Designing a minibinder against a small protein from phage LZ1

The surface this binder covers has several kinds of chemistry side by side: a loop carrying a phenylalanine and a tryptophan, a strand lined with aspartates, and a largely helical region where acidic and aromatic side chains mix. It belongs to the uncharacterized 8.8 kDa protein in the frd-Gp32 intergenic region of Enterobacteria phage LZ1.

The target sequence is: MAKVDIDIVDFEYIEEIIRNRYPELSITSVQDSKFWSIQIVVEGPLEDLTRFMANEYCDGMDSEDAEFYMGLIEQ

The starting design, an 87-residue minibinder, is: MNRLERALRRALGEDADLRVEELSPGVYDVTINGVRFEFVVDKKDYEAHESSLEQLLNVIAAHWPPGILREAKIELAKFIGMVLRAQ

Predicted structure:
Amino acid sequence: MAKVDIDIVDFEYIEEIIRNRYPELSITSVQDSKFWSIQIVVEGPLEDLTRFMANEYCDGMDSEDAEFYMGLIEQ
Amino acid sequence: MNRLERALRRALGEDADLRVEELSPGVYDVTINGVRFEFVVDKKDYEAHESSLEQLLNVIAAHWPPGILREAKIELAKFIGMVLRAQ
């Protein structure tokens, strides 16, 4: 079981993606950041969380930036 | 190229008239389409961060359509979150 703490802008969009494409993952924390983003914690199997981060969160990033954000996954 | 410039170019385009220099941790000298200003990410100075972020977004909004501004906000949220975690 792994988790990641990340910043997003559109909660409803991310929630829909997780529900429809990553049903083994769940959002276990939601907090508005005073720095204008929404902080969420996503938890679930490492394989699913890795795919979510790589395909949805890091989409379009070069490898250096993607590796930085992939490193946020905690086991 | 620093991570802020890469984040902005993901939204604004690789060919955007954009230059970013990190002056010190969390302080950036930003030039967009000839407009130069300072952008600050500092958990100890929320007002400096908020005011400089508003300026950054206003400059982007002046030169790009709302869809690009939305993409820039997404990339900035990721970047800002990472800088704050390192502080």

At the start, arginines on the binder's first helix face the target's acidic D62, E64 and D65. The second helix lies against target K34, F35 and W36, and the third reaches from that loop to the target's aspartate-bearing strand and its Y57, F68 and Y69.

All structures here are predictions, and every effect on binding is computed from them, not measured. Each round alters the baseline, meaning the best design so far.

Does the D42V variant hold on to the target more tightly? Seemingly not; its predicted grip stays similar. Binder position 42 sits in a loop, and neither aspartate nor valine keeps in touch with the target there. Some contacts shift elsewhere, but removing this charge brings no net benefit, and the starting design remains the baseline.

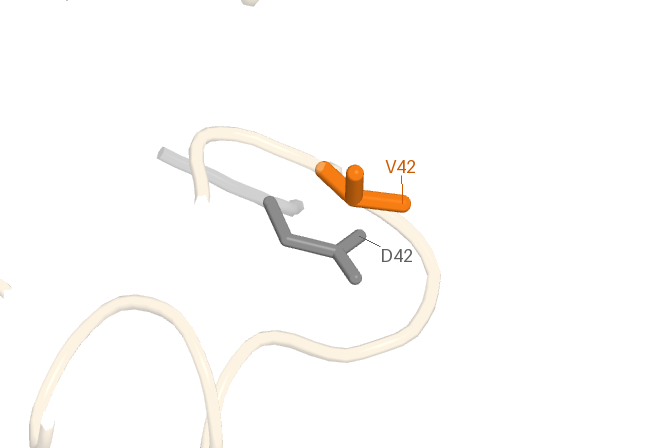
D42V, with the old side chain in gray and the new in orange; target residues, blue in close-ups, are too distant to appear here. Each close-up shows one of several predicted models, with close polar atoms joined by dashes; only those that persist from model to model count as bonds in the text.

Does the L57F variant retain less affinity than the baseline? No, it is predicted to hold more. The leucine on the binder's second helix has no lasting contact with the target, whereas phenylalanine reaches target W36. A larger, flat ring suits the broad face of a tryptophan, and that added packing probably explains the gain, even as hydrogen bonds from binder Y46 and K78 drop away. L57F is carried forward.

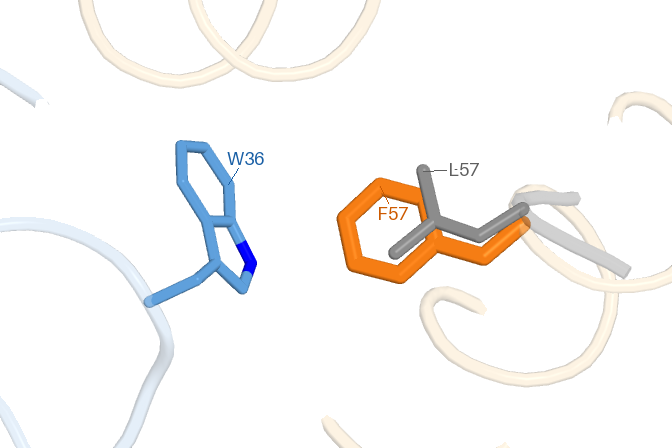
L57F on the binder, beside target W36.

Does L53K help, hurt or make no difference? It hurts predicted binding badly. Leucine 53, also on the binder's second helix, rests against target W36, and lysine still does. The likely trouble is that lysine brings a charge to a spot suited to a nonpolar group, so keeping a contact need not mean keeping its value. Binder R6 also loses its salt bridge to target E64. The leucine stays.

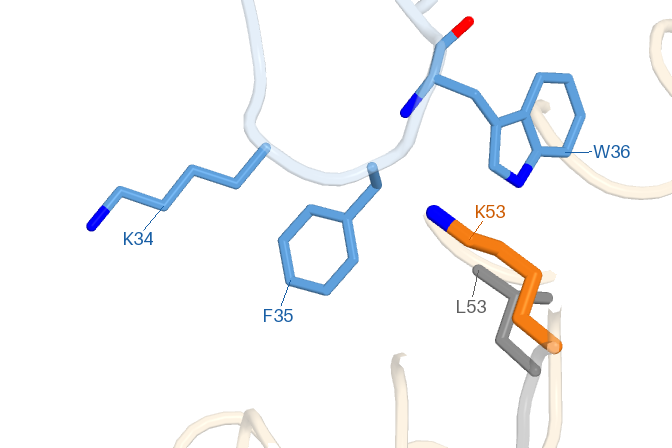
L53K with target K34, F35 and W36.

Does R10M/H49M/K78V improve or worsen binding? It worsens it greatly in the model. On the first helix, binder R10 pairs with target D65 and leans on M61; methionine touches only target G60. On the third helix, valine keeps K78's packing against target Y57 and Y69 but cannot replace its hydrogen bond to the Y57 backbone. Binder position 49 meets target F35 either way. The lost polar links are plausible causes, though none is isolated, and the set is dropped.

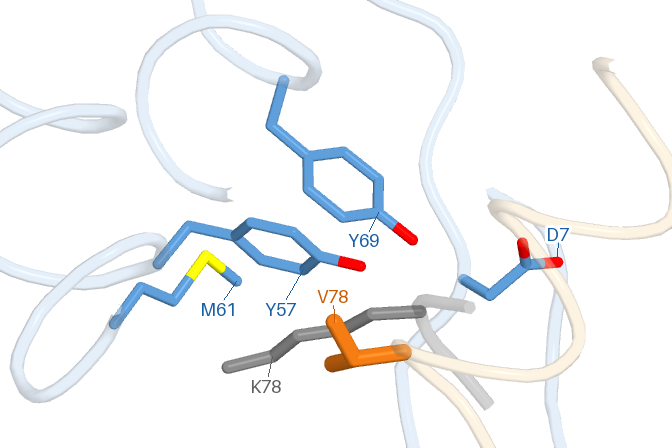
K78V among target D7, Y57, M61 and Y69.

Does Y46Q/I74L/K78W give a tighter hold? Apparently not; the modelled grip loosens. Binder positions 46 and 74 keep their partners, target K34 and V9. Tryptophan at 78 lies against target Y57 and M61, but the lysine's hydrogen bond to the Y57 backbone is gone again, and binder R3 and R6 lose packing. Bulk may be a poor substitute for that bond, although the other changes could contribute. The baseline stands.

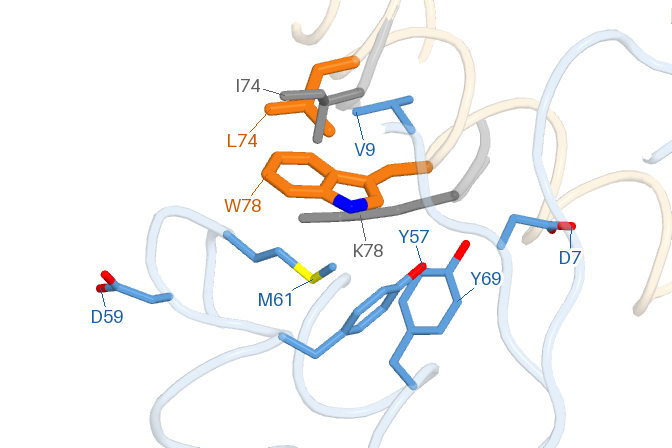
K78W and I74L, with target residues including V9, Y57, M61 and Y69.

Is R3Q/K78I left with less affinity than the baseline? Yes, it is expected to retain far less. Binder R3 forms a salt bridge with target D65 and touches F68, while glutamine offers only a hydrogen bond to D65. Isoleucine at binder position 78 settles among target Y57, M61 and Y69 without bonding to the Y57 backbone. Both changes remove positive charge facing an acidic target, a reasonable explanation for the loss. Neither is kept.

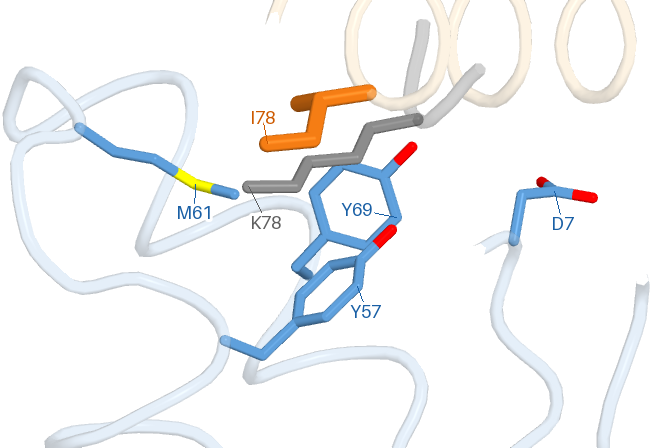
K78I with target D7, Y57, M61 and Y69.

How would you rate E54R/K73M/I80V: helpful, harmful or neutral? Helpful, by the prediction. On the binder's second helix, E54 has no stable partner, but arginine reaches target F35. On the third, positions 73 and 80 touch target W36 before and after. The new contact may help, as may swapping an acid for a base near an acidic protein, but the credit belongs to the set. All three changes join the baseline.

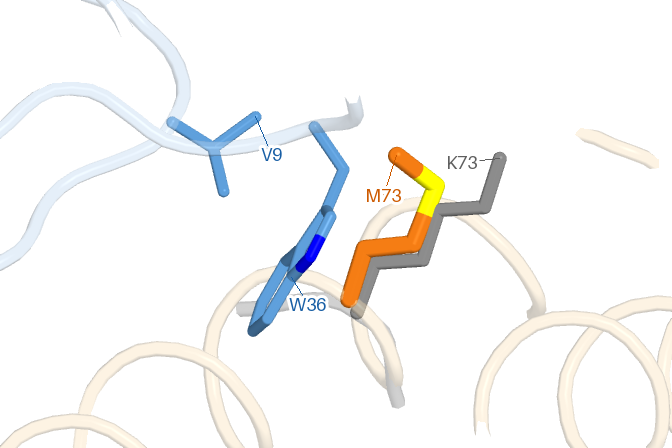
K73M beside target V9 and W36.

Is binding better or worse with E14P/E21R? Neither; the computed effect looks neutral. Binder position 14 lies in a loop and 21 in the first strand, and neither engages the target before or after. The binder becomes more positive overall, which suggests that charge added away from the interface is not enough. The pair is not adopted.

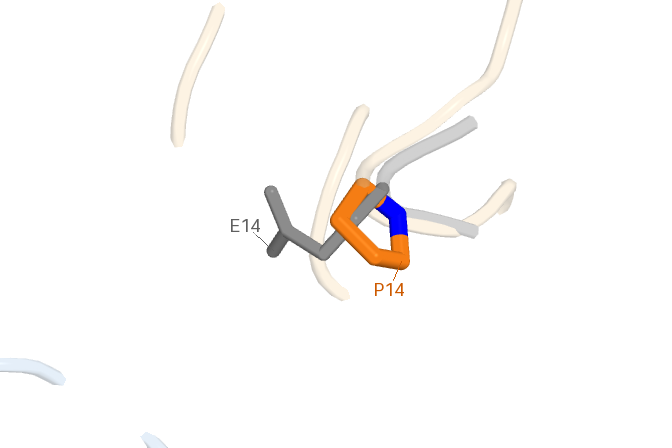
E14P, with no target residue near enough to be drawn.

Does M1P make the binder cling more tightly? It seems not; the predicted hold is much the same. The binder's first residue sits in a loop and forms no persistent contact as methionine or proline. Contacts come and go elsewhere, including around target W36, with no apparent net effect. The baseline keeps its methionine.

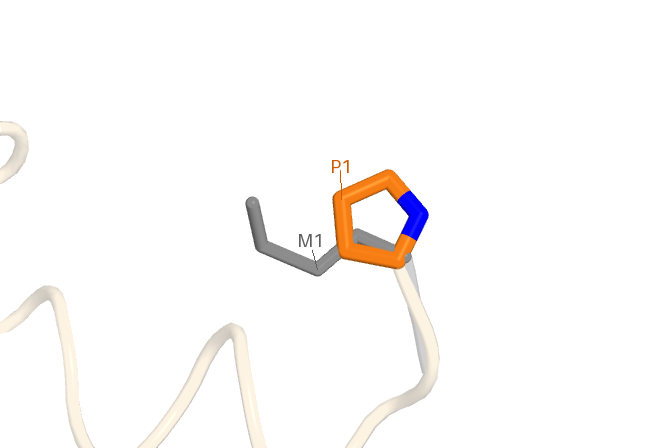
M1P, with no target residue within drawing distance.

Does N33E/R70Y/M73K give up affinity? No, it is predicted to retain about the same. Binder loop position 33 stays out of contact. On the third helix, tyrosine loses R70's salt bridge to target D10 and only grazes V9 and D10. The restored binder K73 lies against target W36, with a backbone hydrogen bond as well. Unless the effects cancel, neither that salt bridge nor the methionine seems essential. The baseline is unchanged.

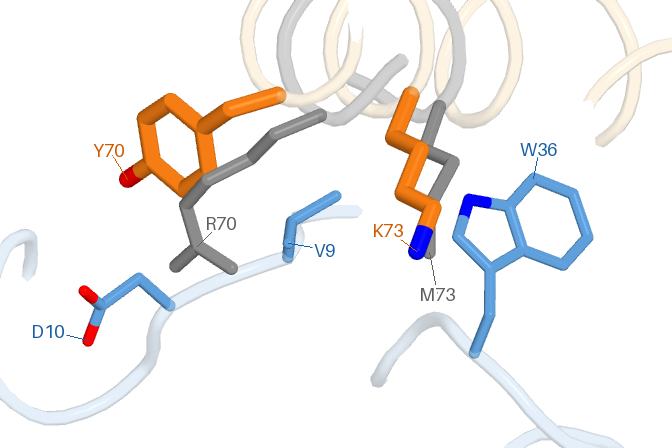
M73K and R70Y with target V9, D10 and W36.

Is N58D/R70Y a help, a hindrance or neutral? Neutral, in the model. Position 58 on the binder's second helix has no regular partner in either form. This time the tyrosine at 70 rests on target V9 and hydrogen-bonds to D10, which may make up for the arginine's salt bridge. These changes are also left behind.

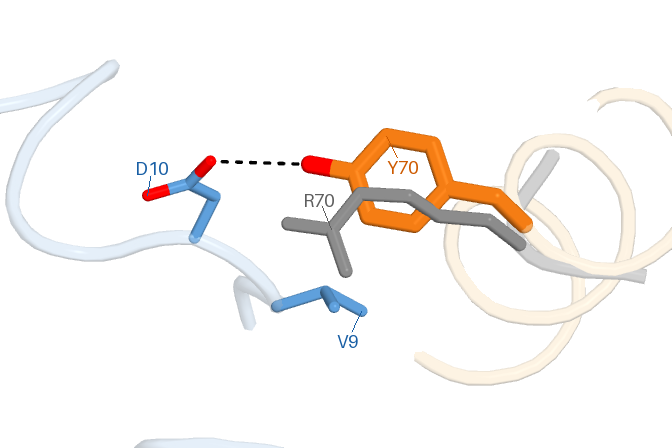
R70Y next to target V9 and D10.

Does L53V/A77H strengthen or weaken binding? It weakens predicted binding sharply. Valine at binder position 53 touches target F35 as well as W36. On the third helix, the small A77 fits against target D7 and W36; histidine adds target I8 and V9 and a hydrogen bond to the D7 backbone. Yet binder R3 and R6 lose packing on target D65. The larger residue may push the binder out of its seat, though this pair cannot settle the blame. The baseline stays.

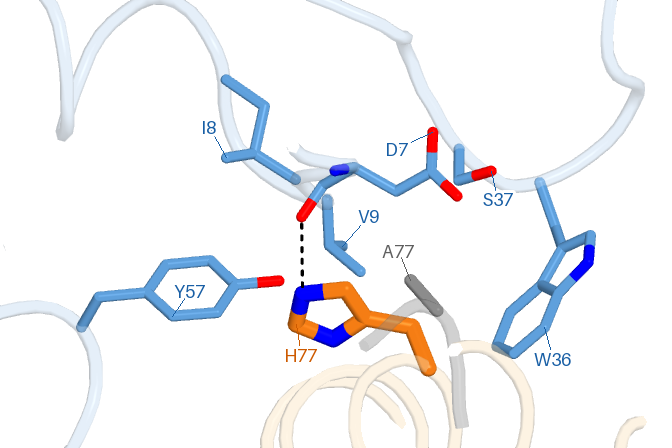
A77H, with target residues including D7, I8, V9 and W36.

Does the R6Y/A77H variant grip more firmly? Seemingly not; its predicted grip is far looser. In the baseline, binder R6 forms salt bridges with target D62 and D65, and binder A77 sits against target D7 and W36. The variant cannot be placed reliably on the target, so its contacts are unknown. Lost charge pairing and crowding are both possible, and the pair is discarded.

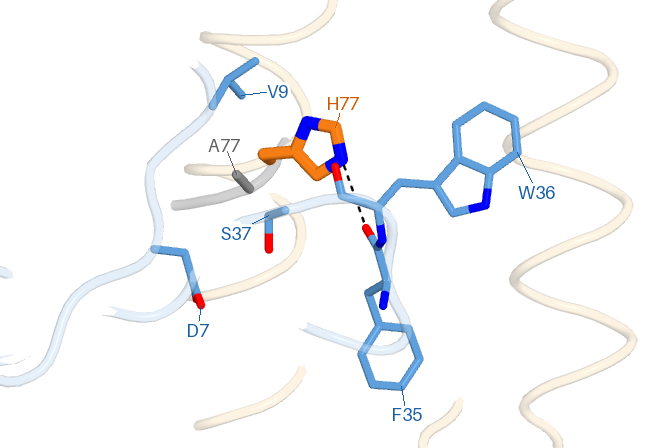
A77H with target D7, V9, F35, W36 and S37.

Does R10H/M73W/I74V retain less affinity than the baseline? Yes, its computed affinity is lower. Tryptophan at binder position 73 keeps target W36, bonds to its backbone and adds V9, which binder position 74 still touches. Histidine at 10, however, trades the arginine's links to target D65 and M61 for contact with G60. That echoes R10M and hints that the salt bridge matters, although neither change comes alone. Nothing is carried forward.

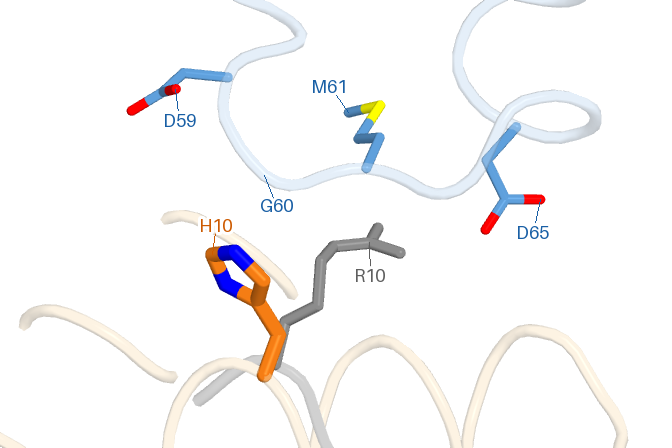
R10H near target D59, G60, M61 and D65.

Would R10S/M73I/K78F help, hurt or do neither? It hurts severely in the prediction. The changes remove the binder arginine that pairs with target D65 and the lysine that bonds to target Y57, while replacing the methionine beside target W36. No trustworthy arrangement of the complex emerges, so new contacts cannot explain the result. It does match the earlier loss when R10 and K78 go together. The baseline holds.

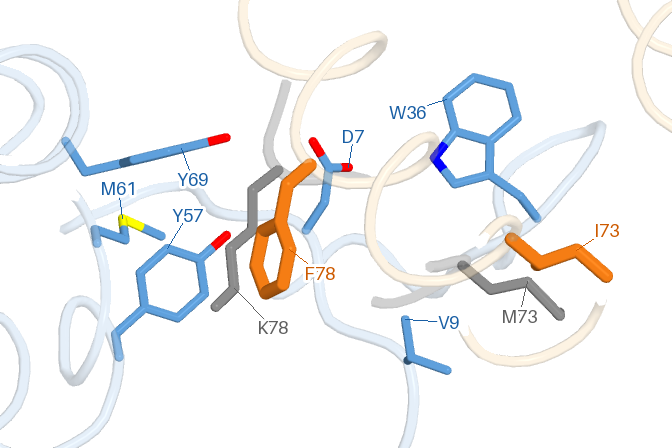
K78F and M73I, with target residues including V9, W36, Y57 and Y69.

Does W64Y/R70Y improve or worsen the interaction? It worsens it, as modelled. Tyrosine at binder position 70 replaces the salt bridge to target D10 with a hydrogen bond, and binder loop position 64 has no settled target contact either way. Since R70Y has appeared in neutral variants, suspicion falls on W64Y, perhaps through the binder's own fold. The direct contacts do not explain the loss, and the pair is set aside.

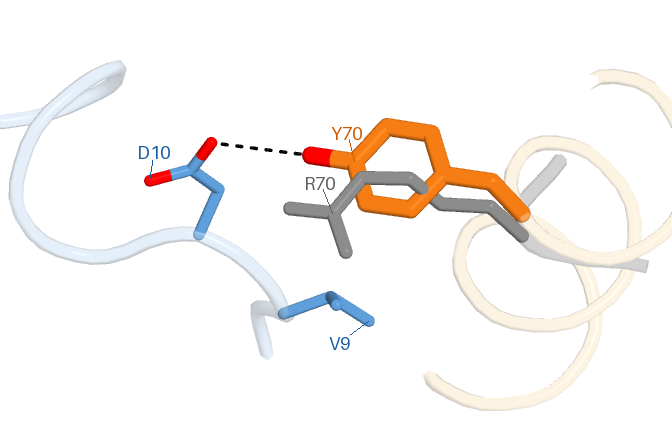
R70Y alongside target V9 and D10.

Does T31N/L53V hold the target more tightly? Seemingly yes; the predicted grip firms up. Position 31, on the binder's second strand, stays clear of the target. Leucine 53 touches target W36, whereas valine meets both F35 and W36. A compact, branched, nonpolar side chain may fit this aromatic pair better, though T31N could contribute indirectly. The result also makes A77H the likelier culprit in L53V/A77H. Both T31N and L53V enter the baseline.

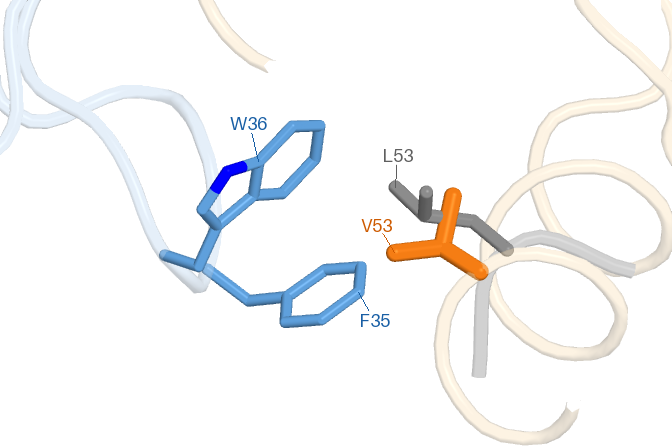
L53V beside target F35 and W36.

Does R70Y alone leave less affinity than the baseline has? No, the expected affinity is about the same. The binder's salt bridge to target D10 again becomes a hydrogen bond. With the change isolated, this site appears to accept either kind of polar partner, which adds to the suspicion of W64Y. The arginine stays.

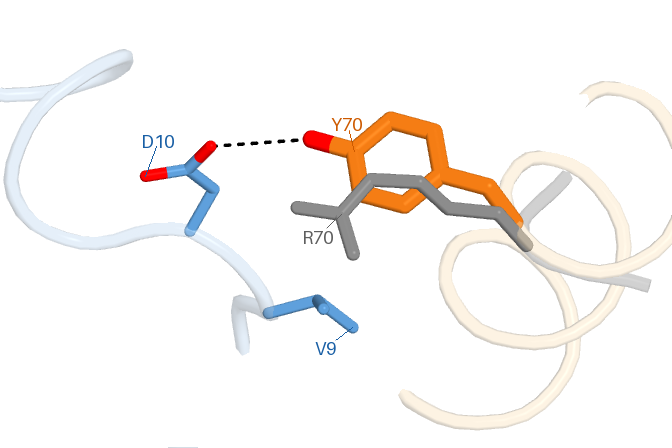
R70Y shown with target V9 and D10.

The best design overall carries T31N/L53V/E54R/L57F/K73M/I80V and is predicted to bind far better than the start. Its sequence is: MNRLERALRRALGEDADLRVEELSPGVYDVNINGVRFEFVVDKKDYEAHESSVRQLFNVIAAHWPPGILREAMIELAKFVGMVLRAQ

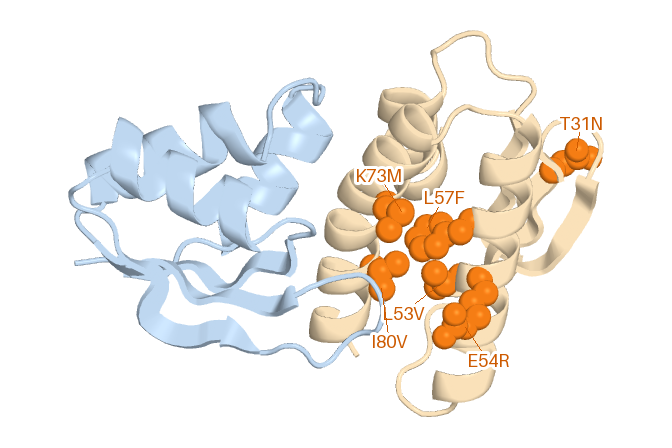
The whole final complex, with the target in pale blue, the binder in pale orange and side chains that differ from the start as orange spheres.

What, then, does this target want? The predictions favor a mostly nonpolar cradle for its F35 and W36. Phenylalanine at binder position 57 is the clearest lesson, because it helps on its own. Binder V53, M73, L76, A77 and V80 also surround target W36, while V53, E50 and R54 meet target F35. Lysine at 53 is strongly disfavored, and position 77 is probably best kept small.

The predictions also favor positive side chains with specific partners. Binder R3, R6 and R10 cover the target's D62, E64 and D65, and binder K78 packs against target Y57 and Y69 while bonding to the Y57 backbone. Every variant replacing one of these fares worse, though always alongside other changes, so hydrophobic swaps at 78 and loss of the first helix's arginines look best avoided. Binder R85 against target D5 and D7, and binder M82 against target F68, Y69 and L72, extend the interface but remain untested, and nonpolar binder I74 covers target V9.

Binder position 70 accepts arginine or tyrosine. Changes confined to positions outside the interface bring no predicted gain, and some, as W64Y suggests, may carry a cost.